# Covering Grease and Charge on MraZ: A Binder Design Walkthrough

How does a small protein hold on to a surface that is greasy in one place and charged in the next? Oily side chains want oily partners and shun water. Charged ones want an opposite charge, and suffer if they are buried without one. A binder for such a surface has to answer both demands at once, with a limited number of side chains.

Our target is MraZ, a transcriptional regulator from Bacillota; proteins of this family are conserved in bacteria and linked to the control of cell division genes. The binder is a minibinder of 77 residues, built from three helices.

Target sequence: MEESGDNSMFIGEYQHNIDTKGRIIVPAKFREELGEAMIVTRWLDGCLALYTLEQWQQVYENLKKLPSTKREVRMYTHMIMSKAAECDLDSQGRIRIPAHLTQEAKLTKNCVVVGVSDHVEIWDQTRWTDYCEAASENFEEIAESLTEFF

Starting binder: SESPRERRIKSFARYFERRIRELMAKRKRTGSEEVSRELGRYLAMFLRFLAPANLFYLAYLVDRGEEEEDFLAWLFQ

Predicted starting complex, target first:
Amino acid sequence: MEESGDNSMFIGEYQHNIDTKGRIIVPAKFREELGEAMIVTRWLDGCLALYTLEQWQQVYENLKKLPSTKREVRMYTHMIMSKAAECDLDSQGRIRIPAHLTQEAKLTKNCVVVGVSDHVEIWDQTRWTDYCEAASENFEEIAESLTEFF
Amino acid sequence: SESPRERRIKSFARYFERRIRELMAKRKRTGSEEVSRELGRYLAMFLRFLAPANLFYLAYLVDRGEEEEDFLAWLFQ
């Protein structure tokens, strides 16, 4: 098994601060794979997602395929698509997150940048800690899902 | 027939499954709170990996029609 997808996957968790202008460091390990330009948007469970332009195109097409018969699904998918913004790395390896997105994810000064295989997520530190704690407290249910998944 | 991206995604999933199983066994042996916190972090990261699947499963059923196609392969092409 080639578990060395490290070269072409996002893995890891990095603590970085966001400044008052919405700038946050993209971990050096992620920069080559993300490229100079990327898409940031509101994502599932109250975080932000960072995608390459190429991957965003696929995500966008998949969102368009979701059934529009449920109001909640329409509102959620519309929010993800309508709030997306392009962002670029600056000379210091930072991106600037628009204020509407930092507000959506309720980001405060301390953030966590998390690699999740094909994309990167940005979380408020406290919310990420709470999420991890909840996962630990419910691990038996989650472990059953892993078995069904594999 | 898997694309290179498909192989990377499946490799990612297997890595986390292996790591989570190791941490579960260690937690059972030691009762360590530090191990429990580390387990929580790995479980959380794996849940983030799976989160798009919950959103896109219905789109997959619509798109694939009658074909028996692997969902993860479809999702990550």
């Amino acid at each position: 098994m080639e578990e060395s997808g490290d070269n072409s996957m996002f893995i890891g968790e990095y603590q970085h601060n966001i400044d008052t202008k919405g700038r946050i460091i993209v971990p050096a390990k992620f920069r080559e794979e993300l490229g100079e330009a990327m898409i940031v948007t509101r994502w599932l469970d109250g975080c932000l997602a960072l995608y390459t332009l190429e991957q965003w195109q696929q995500v966008y097409e998949n969102l368009k395929k979701l059934p529009s018969t449920k109001r909640e699904v329409r509102m959620y998918t519309h929010m993800i698509m309508s709030k997306a913004a392009e962002c670029d790395l600056d000379s210091q390896g930072r991106i600037r997150i628009p204020a509407h997105l930092t507000q959506e994810a309720k980001l405060t000064k301390n953030c966590v940048v998390v690699g999740v295989s094909d994309h990167v997520e940005i979380w408020d530190q406290t919310r990420w800690t709470d999420y991890c704690e909840a996962a630990s407290e419910n691990f038996e249910e989650i472990a059953e899902s892993l078995t069904e998944f594999f | 027939s898997e694309s290179p991206r498909e192989r990377r995604i499946k490799s990612f999933a297997r890595y986390f499954e292996r790591r989570i199983r190791e941490l579960m066994a260690k937690r059972k042996r030691t009762g360590s709170e530090e191990v429990s916190r580390e387990l929580g972090r790995y479980l959380a990261m794996f849940l983030r990996f799976l989160a798009p699947a919950n959103l896109f499963y219905l789109a997959y059923l619509v798109d694939r029609g009658e074909e028996e196609e692997d969902f993860l392969a479809w999702l990550f092409q």

Look at the target's face. Its helices offer grease at F139, I142, L146 and F149, with F150 just beyond. Its strands and loops place the acids E13, D45 and E121 near the aromatics W123, W128 and Y131. Further along lie the loop around S117 and D118, and a helix carrying N62, L63 and K65.

In the starting binder, helix 1 runs past the target's M9 and F150, helix 2 crosses the middle, and helix 3 touches F149. Each step below changes this protein, and its result is compared with the parent, meaning the best version so far. Everything here, structures and outcomes alike, is computed by a prediction model rather than measured, and real binding may differ.

## The S117 loop, the F149 end and the N62 helix

Can the F49Q variant out-bind the parent? No, it is predicted to fall far short, and the parent stays. Binder F49, on helix 2, packs against the target's S117. With glutamine there, the model cannot settle on a reliable placement, so no new contact can be read. The likely cost is the aromatic ring, which glutamine's polar chain does not replace.

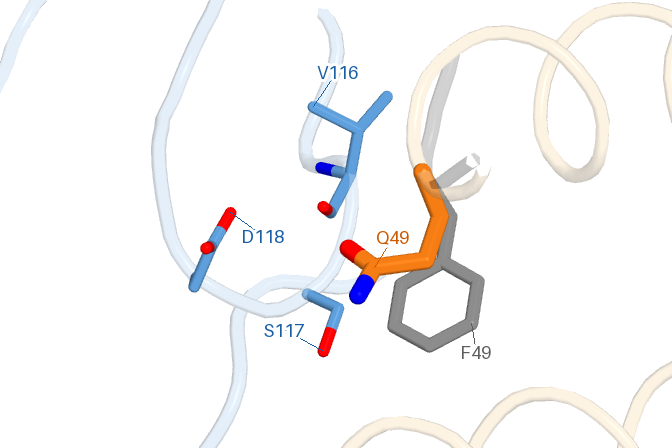
Close-up of F49Q, with the old side chain in gray, the new one in orange and the target's V116, S117 and D118 in blue. Only one of the repeated predictions is pictured each time, with dashes for its possible hydrogen bonds; the text counts only contacts that most of the models share.

Would L72F disrupt binding to the target? No, it is predicted to enhance it, and the mutation is carried forward. Binder L72, on helix 3, packs on the target's F149; F72 reaches both L146 and F149. A larger, aromatic side chain probably suits this greasy spot. The binder also shifts: L55, L58 and A59 gain contacts with the target's L63, L66 and N62, while A13, L43 and L47 each lose one.

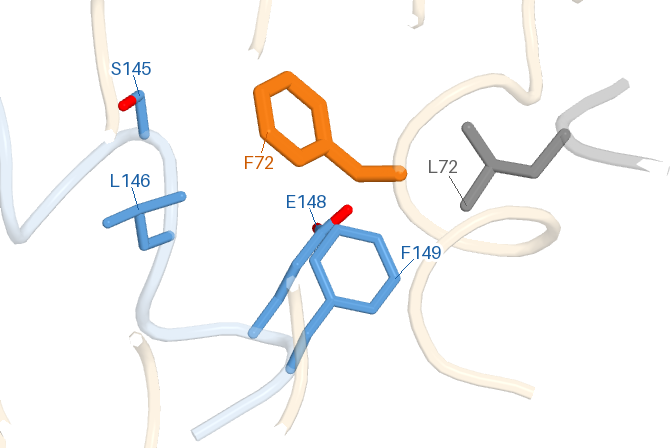
Close-up of L72F, with the old binder laid onto the new pose and the target's S145, L146, E148 and F149 drawn.

Does the binder bind the target better with F56V? No, far worse by the model's estimate, so the parent keeps its phenylalanine. Binder F56 sits late in helix 2 and only grazes the target's N62; V56 grazes N62 and L66. The visible damage is next door, where A59 loses N62 and D63 loses its salt bridge with K65. The smaller valine may support this end of the helix less well.

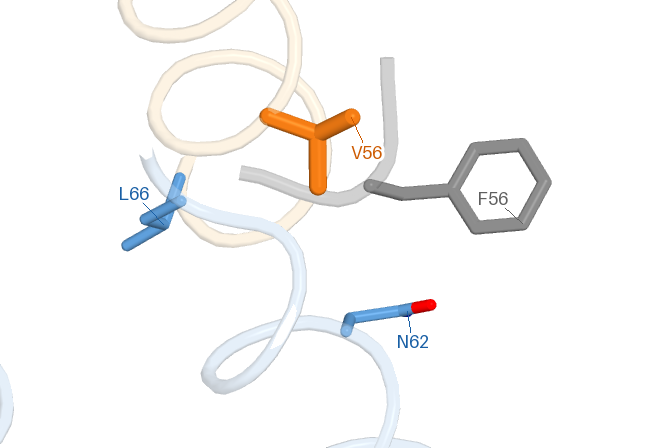
Close-up of F56V, with the old binder laid onto the new pose and the target's N62 and L66 drawn.

Assuming the R5N/F46M/F56W/D63V variant were built, would it beat the parent? Probably not; it is predicted to fall far short, and it is dropped. N5 gives up R5's salt bridge with the target's D118, and V63 gives up D63's with K65. M46 still packs on L146, and W56 now packs on N62. Losing two charge pairs is a plausible cause, but four mutations arrive together and the pose shifts, so none can be singled out.

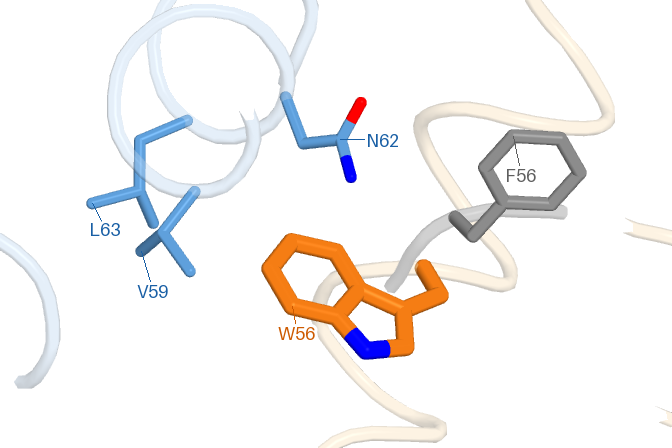
Close-up of F56W, with the target's V59, N62 and L63 drawn.

## The M9 loop, the E133 helix and the D45–E121 acids

Is R8Q/F12M/E17R/S36R likely to be harmful to binding? No, it is likely beneficial, according to the prediction, and all four mutations join the parent. On helix 1, Q8 packs on the target's N7 and hydrogen-bonds to the backbone of S8, where R8 hardly made contact. M12 keeps M9 and S117 but loses I11, and R17 still packs on F150, as E17 did.

At the start of helix 2, S36 had only a backbone hydrogen bond to the target's S136. R36 bonds to S136 and adds a salt bridge with E133. That pairing of opposite charges may help, though the four are not tested apart.

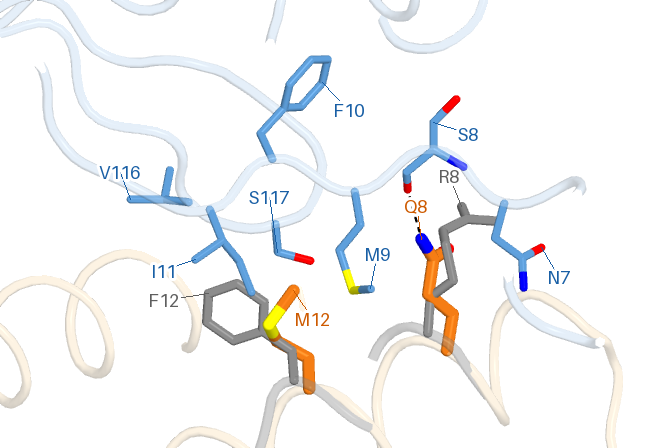
Close-up of F12M and R8Q, with the target's N7, S8, M9, F10, I11, V116 and S117 drawn.

Does R48M/A51G/L55Y make this binder stickier to the target? No, it is predicted to be far less sticky, and the parent stands. In the parent, R48 forms salt bridges with the target's D45 and E121, hydrogen-bonds to Y131 and the backbone of L44, and lies against W123 and W128. L55 covers N62 and L63, while A51 makes only slight contact. None of the three new side chains is placed with confidence. Methionine carries no charge to offer the two acids, a probable loss, but the other two mutations may contribute.

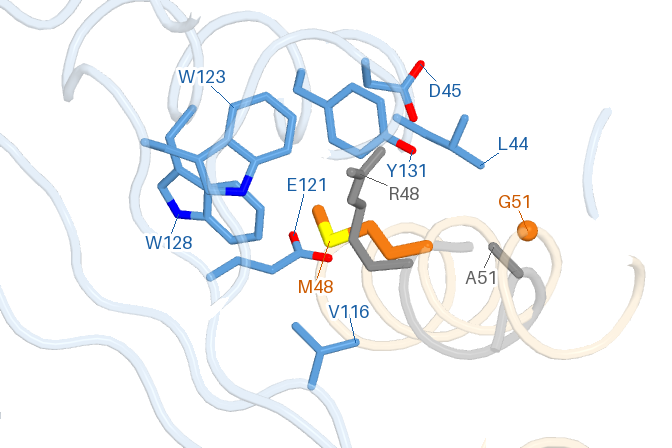
Close-up of R48M and A51G, with the target's L44, D45, V116, E121, W123, W128 and Y131 drawn.

Can the R21L/F49Q/D63E variant out-bind the parent? No, the prediction puts it far behind, and nothing is kept. In the parent, R21 hydrogen-bonds to the backbone of the target's F149, F49 packs on S117, and D63 pairs with K65. The model gives no dependable position for any replacement. Losing the ring at 49 may matter again, as it seemed to when F49Q was made alone, but this trio cannot say how the blame divides.

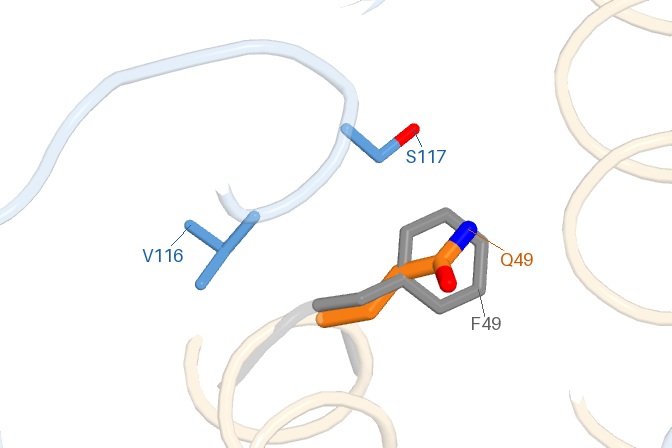
Close-up of F49Q, made alongside R21L and D63E, with the target's V116 and S117 drawn.

Would R21L/G40A/P52S disrupt binding to the target? No, binding is predicted to improve, and the three mutations enter the parent. On helix 1, L21 trades R21's hydrogen bond for packing on the target's F150. On helix 2, A40 now packs on C132, where G40 had little to offer. S52 replaces P52's packing on D118 and H119 with hydrogen bonds to both.

Nearby, R41 gains a salt bridge with the target's E13. Grease on grease and polar on polar is a reasonable reading, but the credit belongs to the group.

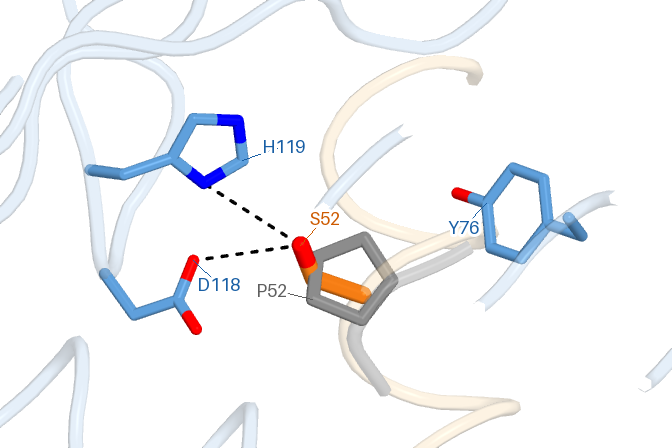
Close-up of P52S, with the target's Y76, D118 and H119 drawn.

Does the binder bind the target better with R48Y? No, far worse, the model predicts, and R48 remains. This time the mutation stands alone. R48 holds the target's D45 and E121 through salt bridges and lies among W123, W128 and Y131. Y48 cannot be placed reliably. Tyrosine is aromatic and can hydrogen-bond, but it lacks arginine's positive charge, which is probably what two neighboring acids need.

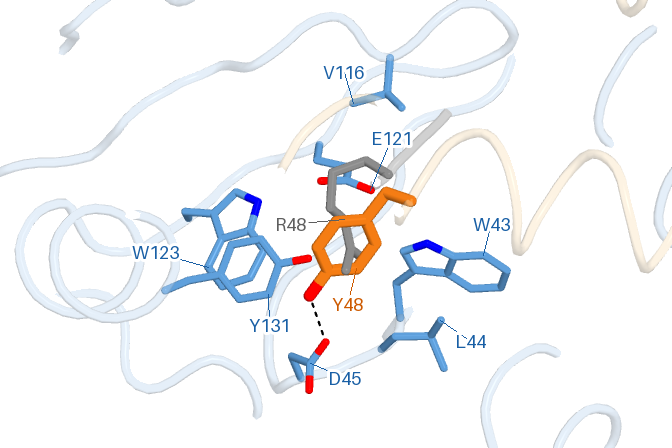
Close-up of R48Y, with the target's W43, L44, D45, V116, E121, W123 and Y131 drawn.

## The middle of helix 2 and its K65 end

Assuming the F49Q variant were built on this newer parent, would it win? Probably not; it is predicted to be worse, though not by the wide margin seen on the starting binder. The parent is unchanged. Now Q49 is placed, and it packs on the target's V116 and S117, so it has not lost its neighbors. F46 loses F150 and F72 loses L146, while R5, Q8 and M24 gain contacts. Loss of the aromatic ring remains the simplest inference.

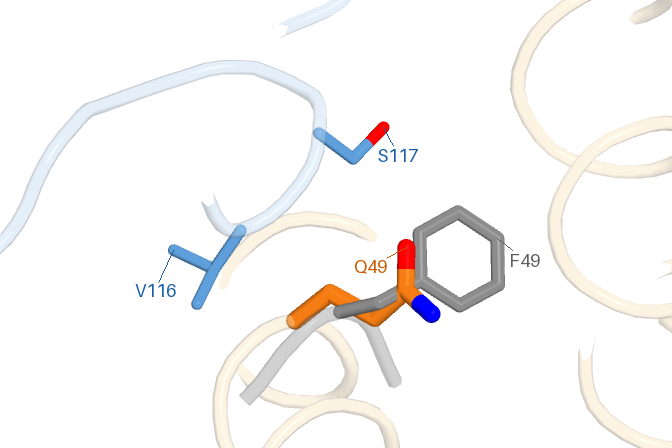
Close-up of F49Q on the newer parent, with the target's V116 and S117 drawn.

Is Q8L/A44I/V62Y likely to be harmful to binding? Yes, likely very harmful, by this prediction, and the parent is retained. Yet the contact list looks generous. I44 keeps the target's W128, Y131 and C132 and adds A135; Y62 packs on K65, L66 and P67; L8 exchanges M9 for S8. Against that, the pose shifts, and R36 loses its salt bridge with E133. That loss may hurt, but the contacts do not really explain so large a drop, nor which mutation causes it.

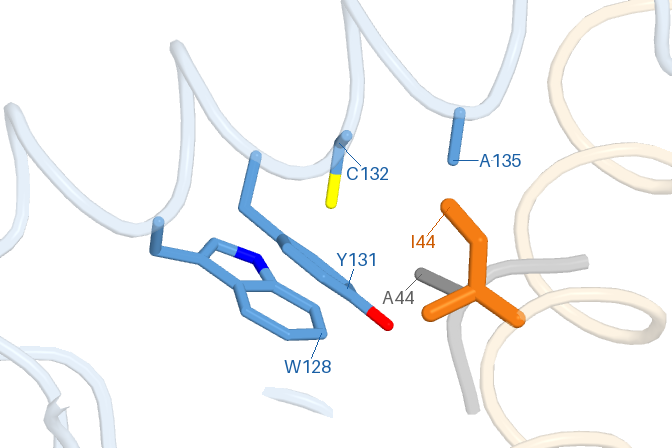
Close-up of A44I, with the target's W128, Y131, C132 and A135 drawn.

Does R5K/R48I/L55E/F56V make this binder stickier? No, far less sticky in the model's view, and it goes no further. K5 does gain a salt bridge with the target's D118. But I48 keeps only V116, W128 and Y131, with no hold on D45 or E121, and E55 leaves the N62, L63 and L66 patch that L55 covers. V56 has no lasting contact. An uncharged side chain at 48 is a likely part of the trouble, since R48Y alone was also costly; the remaining shares are unknown.

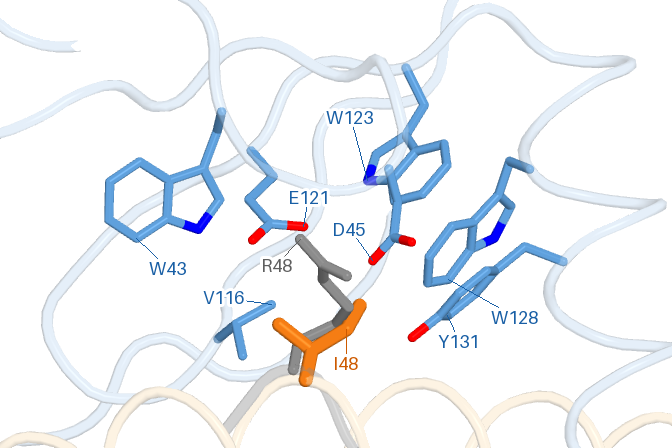
Close-up of R48I, with the target's W43, D45, V116, E121, W123, W128 and Y131 drawn.

Can the D63P variant out-bind the parent? No, it is predicted to fall short, so D63 stays. Near the end of helix 2, D63 packs on the target's K65 and forms a salt bridge with it. P63 has no charge and touches nothing steadily. The lost pairing is the likeliest reason. Small changes follow elsewhere: I20 and F46 lose F150, while M24 and M45 pick up A143 and V116.

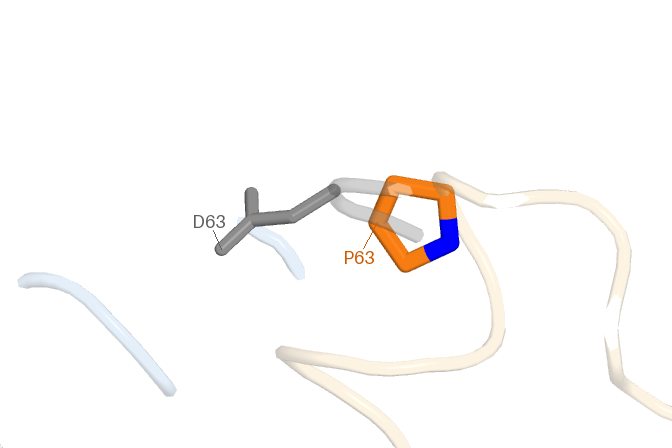
Close-up of D63P, with the old binder laid onto the new pose and no target residue close enough to be drawn.

## The F150 tail, the greasy helix and the S117 loop

Would R5K/R17K/M24E disrupt binding to the target? No, binding looks undisturbed in the prediction. Without a gain, the parent is not replaced. K5 forms a salt bridge with the target's D118, and K17 still packs on F150 while adding a hydrogen bond to the backbone of F149. E24 keeps F139. Y15 and I20 lose a contact each. Both lysines preserve the positive charge, which may be why so little changes overall.

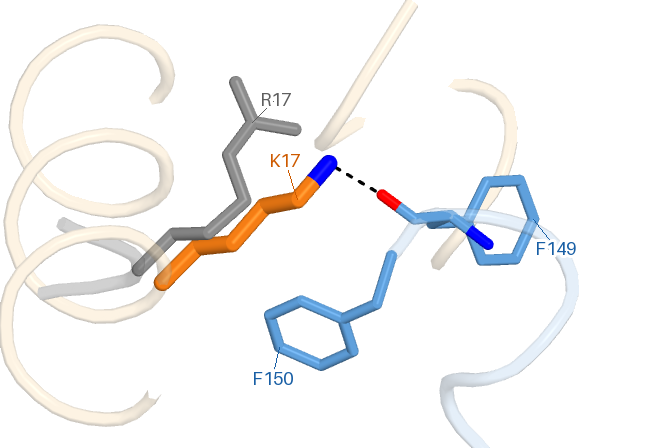
Close-up of R17K, with the target's F149 and F150 drawn.

Does the binder bind the target better with A40I/L47R/F49Y/D63E? No, much worse, the model expects, and the parent survives. I40 still packs on the target's C132, and Y49 on S117. E63 keeps the salt bridge with K65 but loses its packing. R47 touches Y131, A135 and I142, which places a charge beside greasy side chains, a plausible penalty. R36 also loses E133. With four mutations at once, the cause stays open.

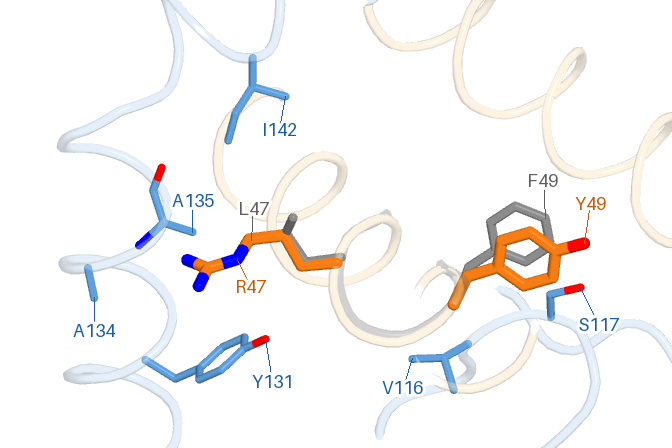
Close-up of L47R and F49Y, with the target's V116, S117, Y131, A134, A135 and I142 drawn.

Assuming the R36L/R48L/L58Q variant were built, would it beat the parent? Probably not; it is predicted to land far below, and it is set aside. L48 still packs on the target's V116, W123, W128 and Y131, but the salt bridges to D45 and E121 are gone. L36 likewise drops the one to E133. Q58 grazes L66, as L58 did. Grease cannot answer an acid, so the missing charges probably matter, in proportions this step cannot resolve.

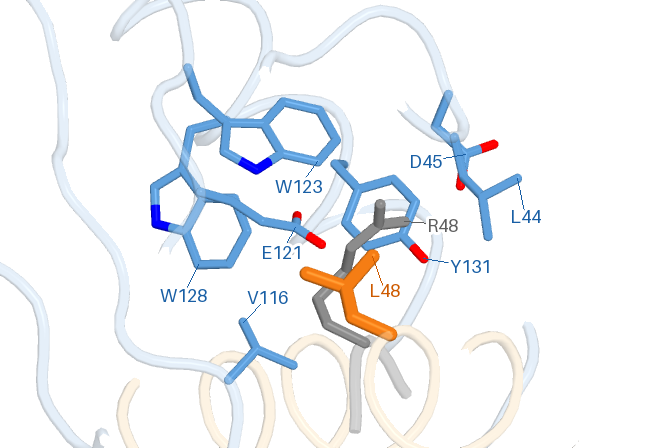
Close-up of R48L, with the target's L44, D45, V116, E121, W123, W128 and Y131 drawn.

Is R5F/I20L/L21I/R48Y likely to be harmful to binding? Yes, likely severely harmful, as modelled, and the parent holds. In the parent, I20 and L21 pack on the target's F150, and R5 sits at the edge of D118. None of the four new side chains has a trustworthy position. R48Y was just as damaging by itself, so its missing charge probably weighs here too; the other three cannot be judged.

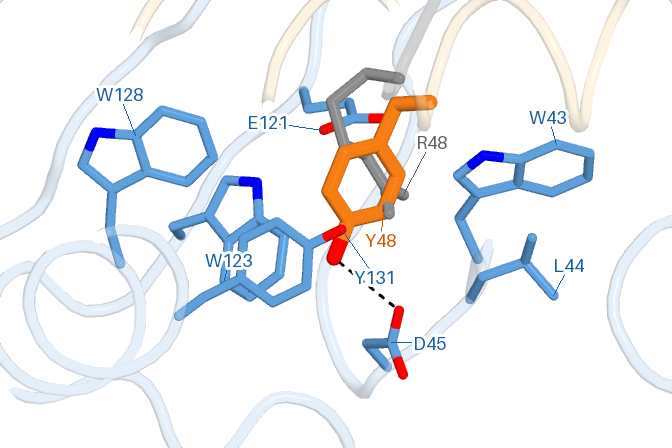
Close-up of R48Y, made alongside R5F, I20L and L21I, with the target's W43, L44, D45, E121, W123, W128 and Y131 drawn.

Does R14Q make this binder stickier to the target? No, about equally sticky, by prediction, and the parent stays as it is. Binder R14, on helix 1, has no steady contact with the target, and neither does Q14. With no partner to lose, removing the charge probably costs little.

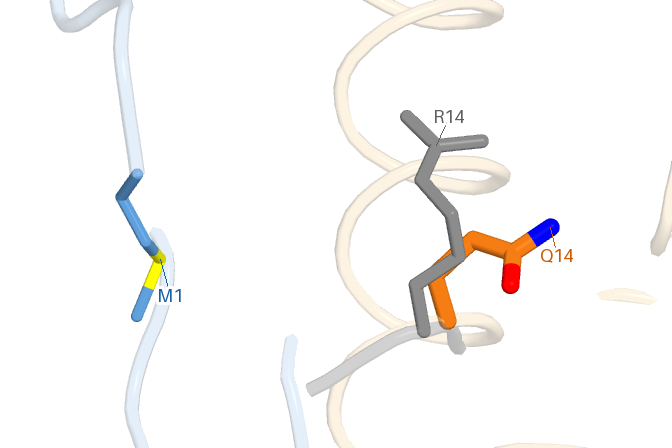
Close-up of R14Q, with the target's M1 drawn.

Can the F49L variant out-bind the parent? No, it is predicted to fall far short, and F49 is kept. L49 is greasy too, and it still packs on the target's S117. R5, I9 and A40 even gain contacts, while L55 loses L66. Contact alone therefore does not explain the drop. What leucine lacks is the aromatic ring, the same feature glutamine lacks.

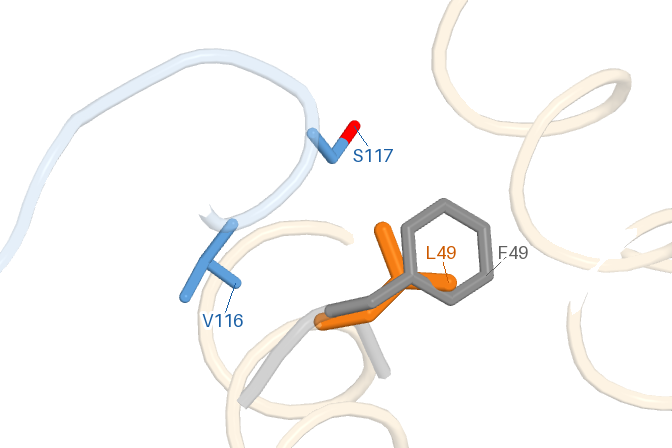
Close-up of F49L, with the target's V116 and S117 drawn.

## The finished interface

The best design is the parent that has stood since R21L/G40A/P52S. It also carries L72F and R8Q/F12M/E17R/S36R, and it is predicted to bind far better than the starting binder. The model is confident in this interface.

Final binder: SESPRERQIKSMARYFRRRILELMAKRKRTGSEEVRRELARYLAMFLRFLASANLFYLAYLVDRGEEEEDFFAWLFQ

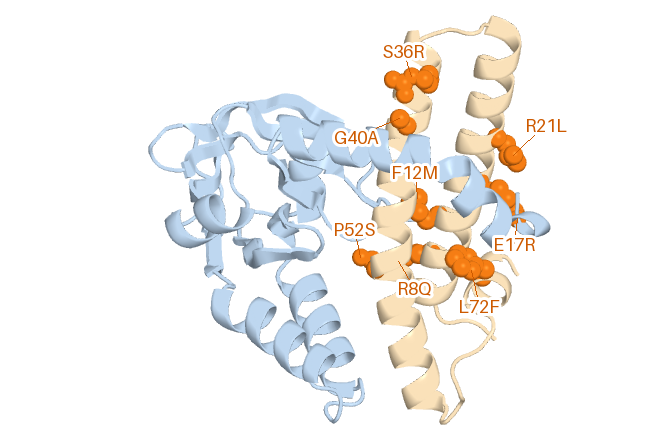
The whole final complex, with the target in pale blue, the binder in pale orange and the side chains that differ from the start as orange spheres.

## What this target wants from a binder

The predictions favor a positive charge at the center. Binder R48 answers the target's D45 and E121 while lying among its aromatics. Tyrosine fails there on its own, and methionine, isoleucine and leucine fail in company, so arginine looks like the residue to keep. Lysine is untested.

They also favor phenylalanine at 49, beside S117. Glutamine and leucine are each worse alone, even when they still touch the loop. Tyrosine appears only within a losing group, so its own effect is unknown.

Toward the target's L146, F149 and F150, grease is favored: F72 is the clearest case, while L21 gains only as part of a group. Position 17 seems to accept arginine or lysine.

At the K65 end, a negative charge at 63 looks useful, since proline is worse there. Glutamate keeps the salt bridge in one losing group, so that swap remains unjudged. F56 is best left alone: valine is far worse, despite the slight contact F56 makes.

R36 opposite E133 and S52 beside D118 and H119 both fit their surroundings, but each arrived with other mutations. What the predictions warn against most is giving the acids an uncharged partner, and taking the ring away from the S117 loop. Where a side chain touches nothing, as at R14, there is freedom to change it.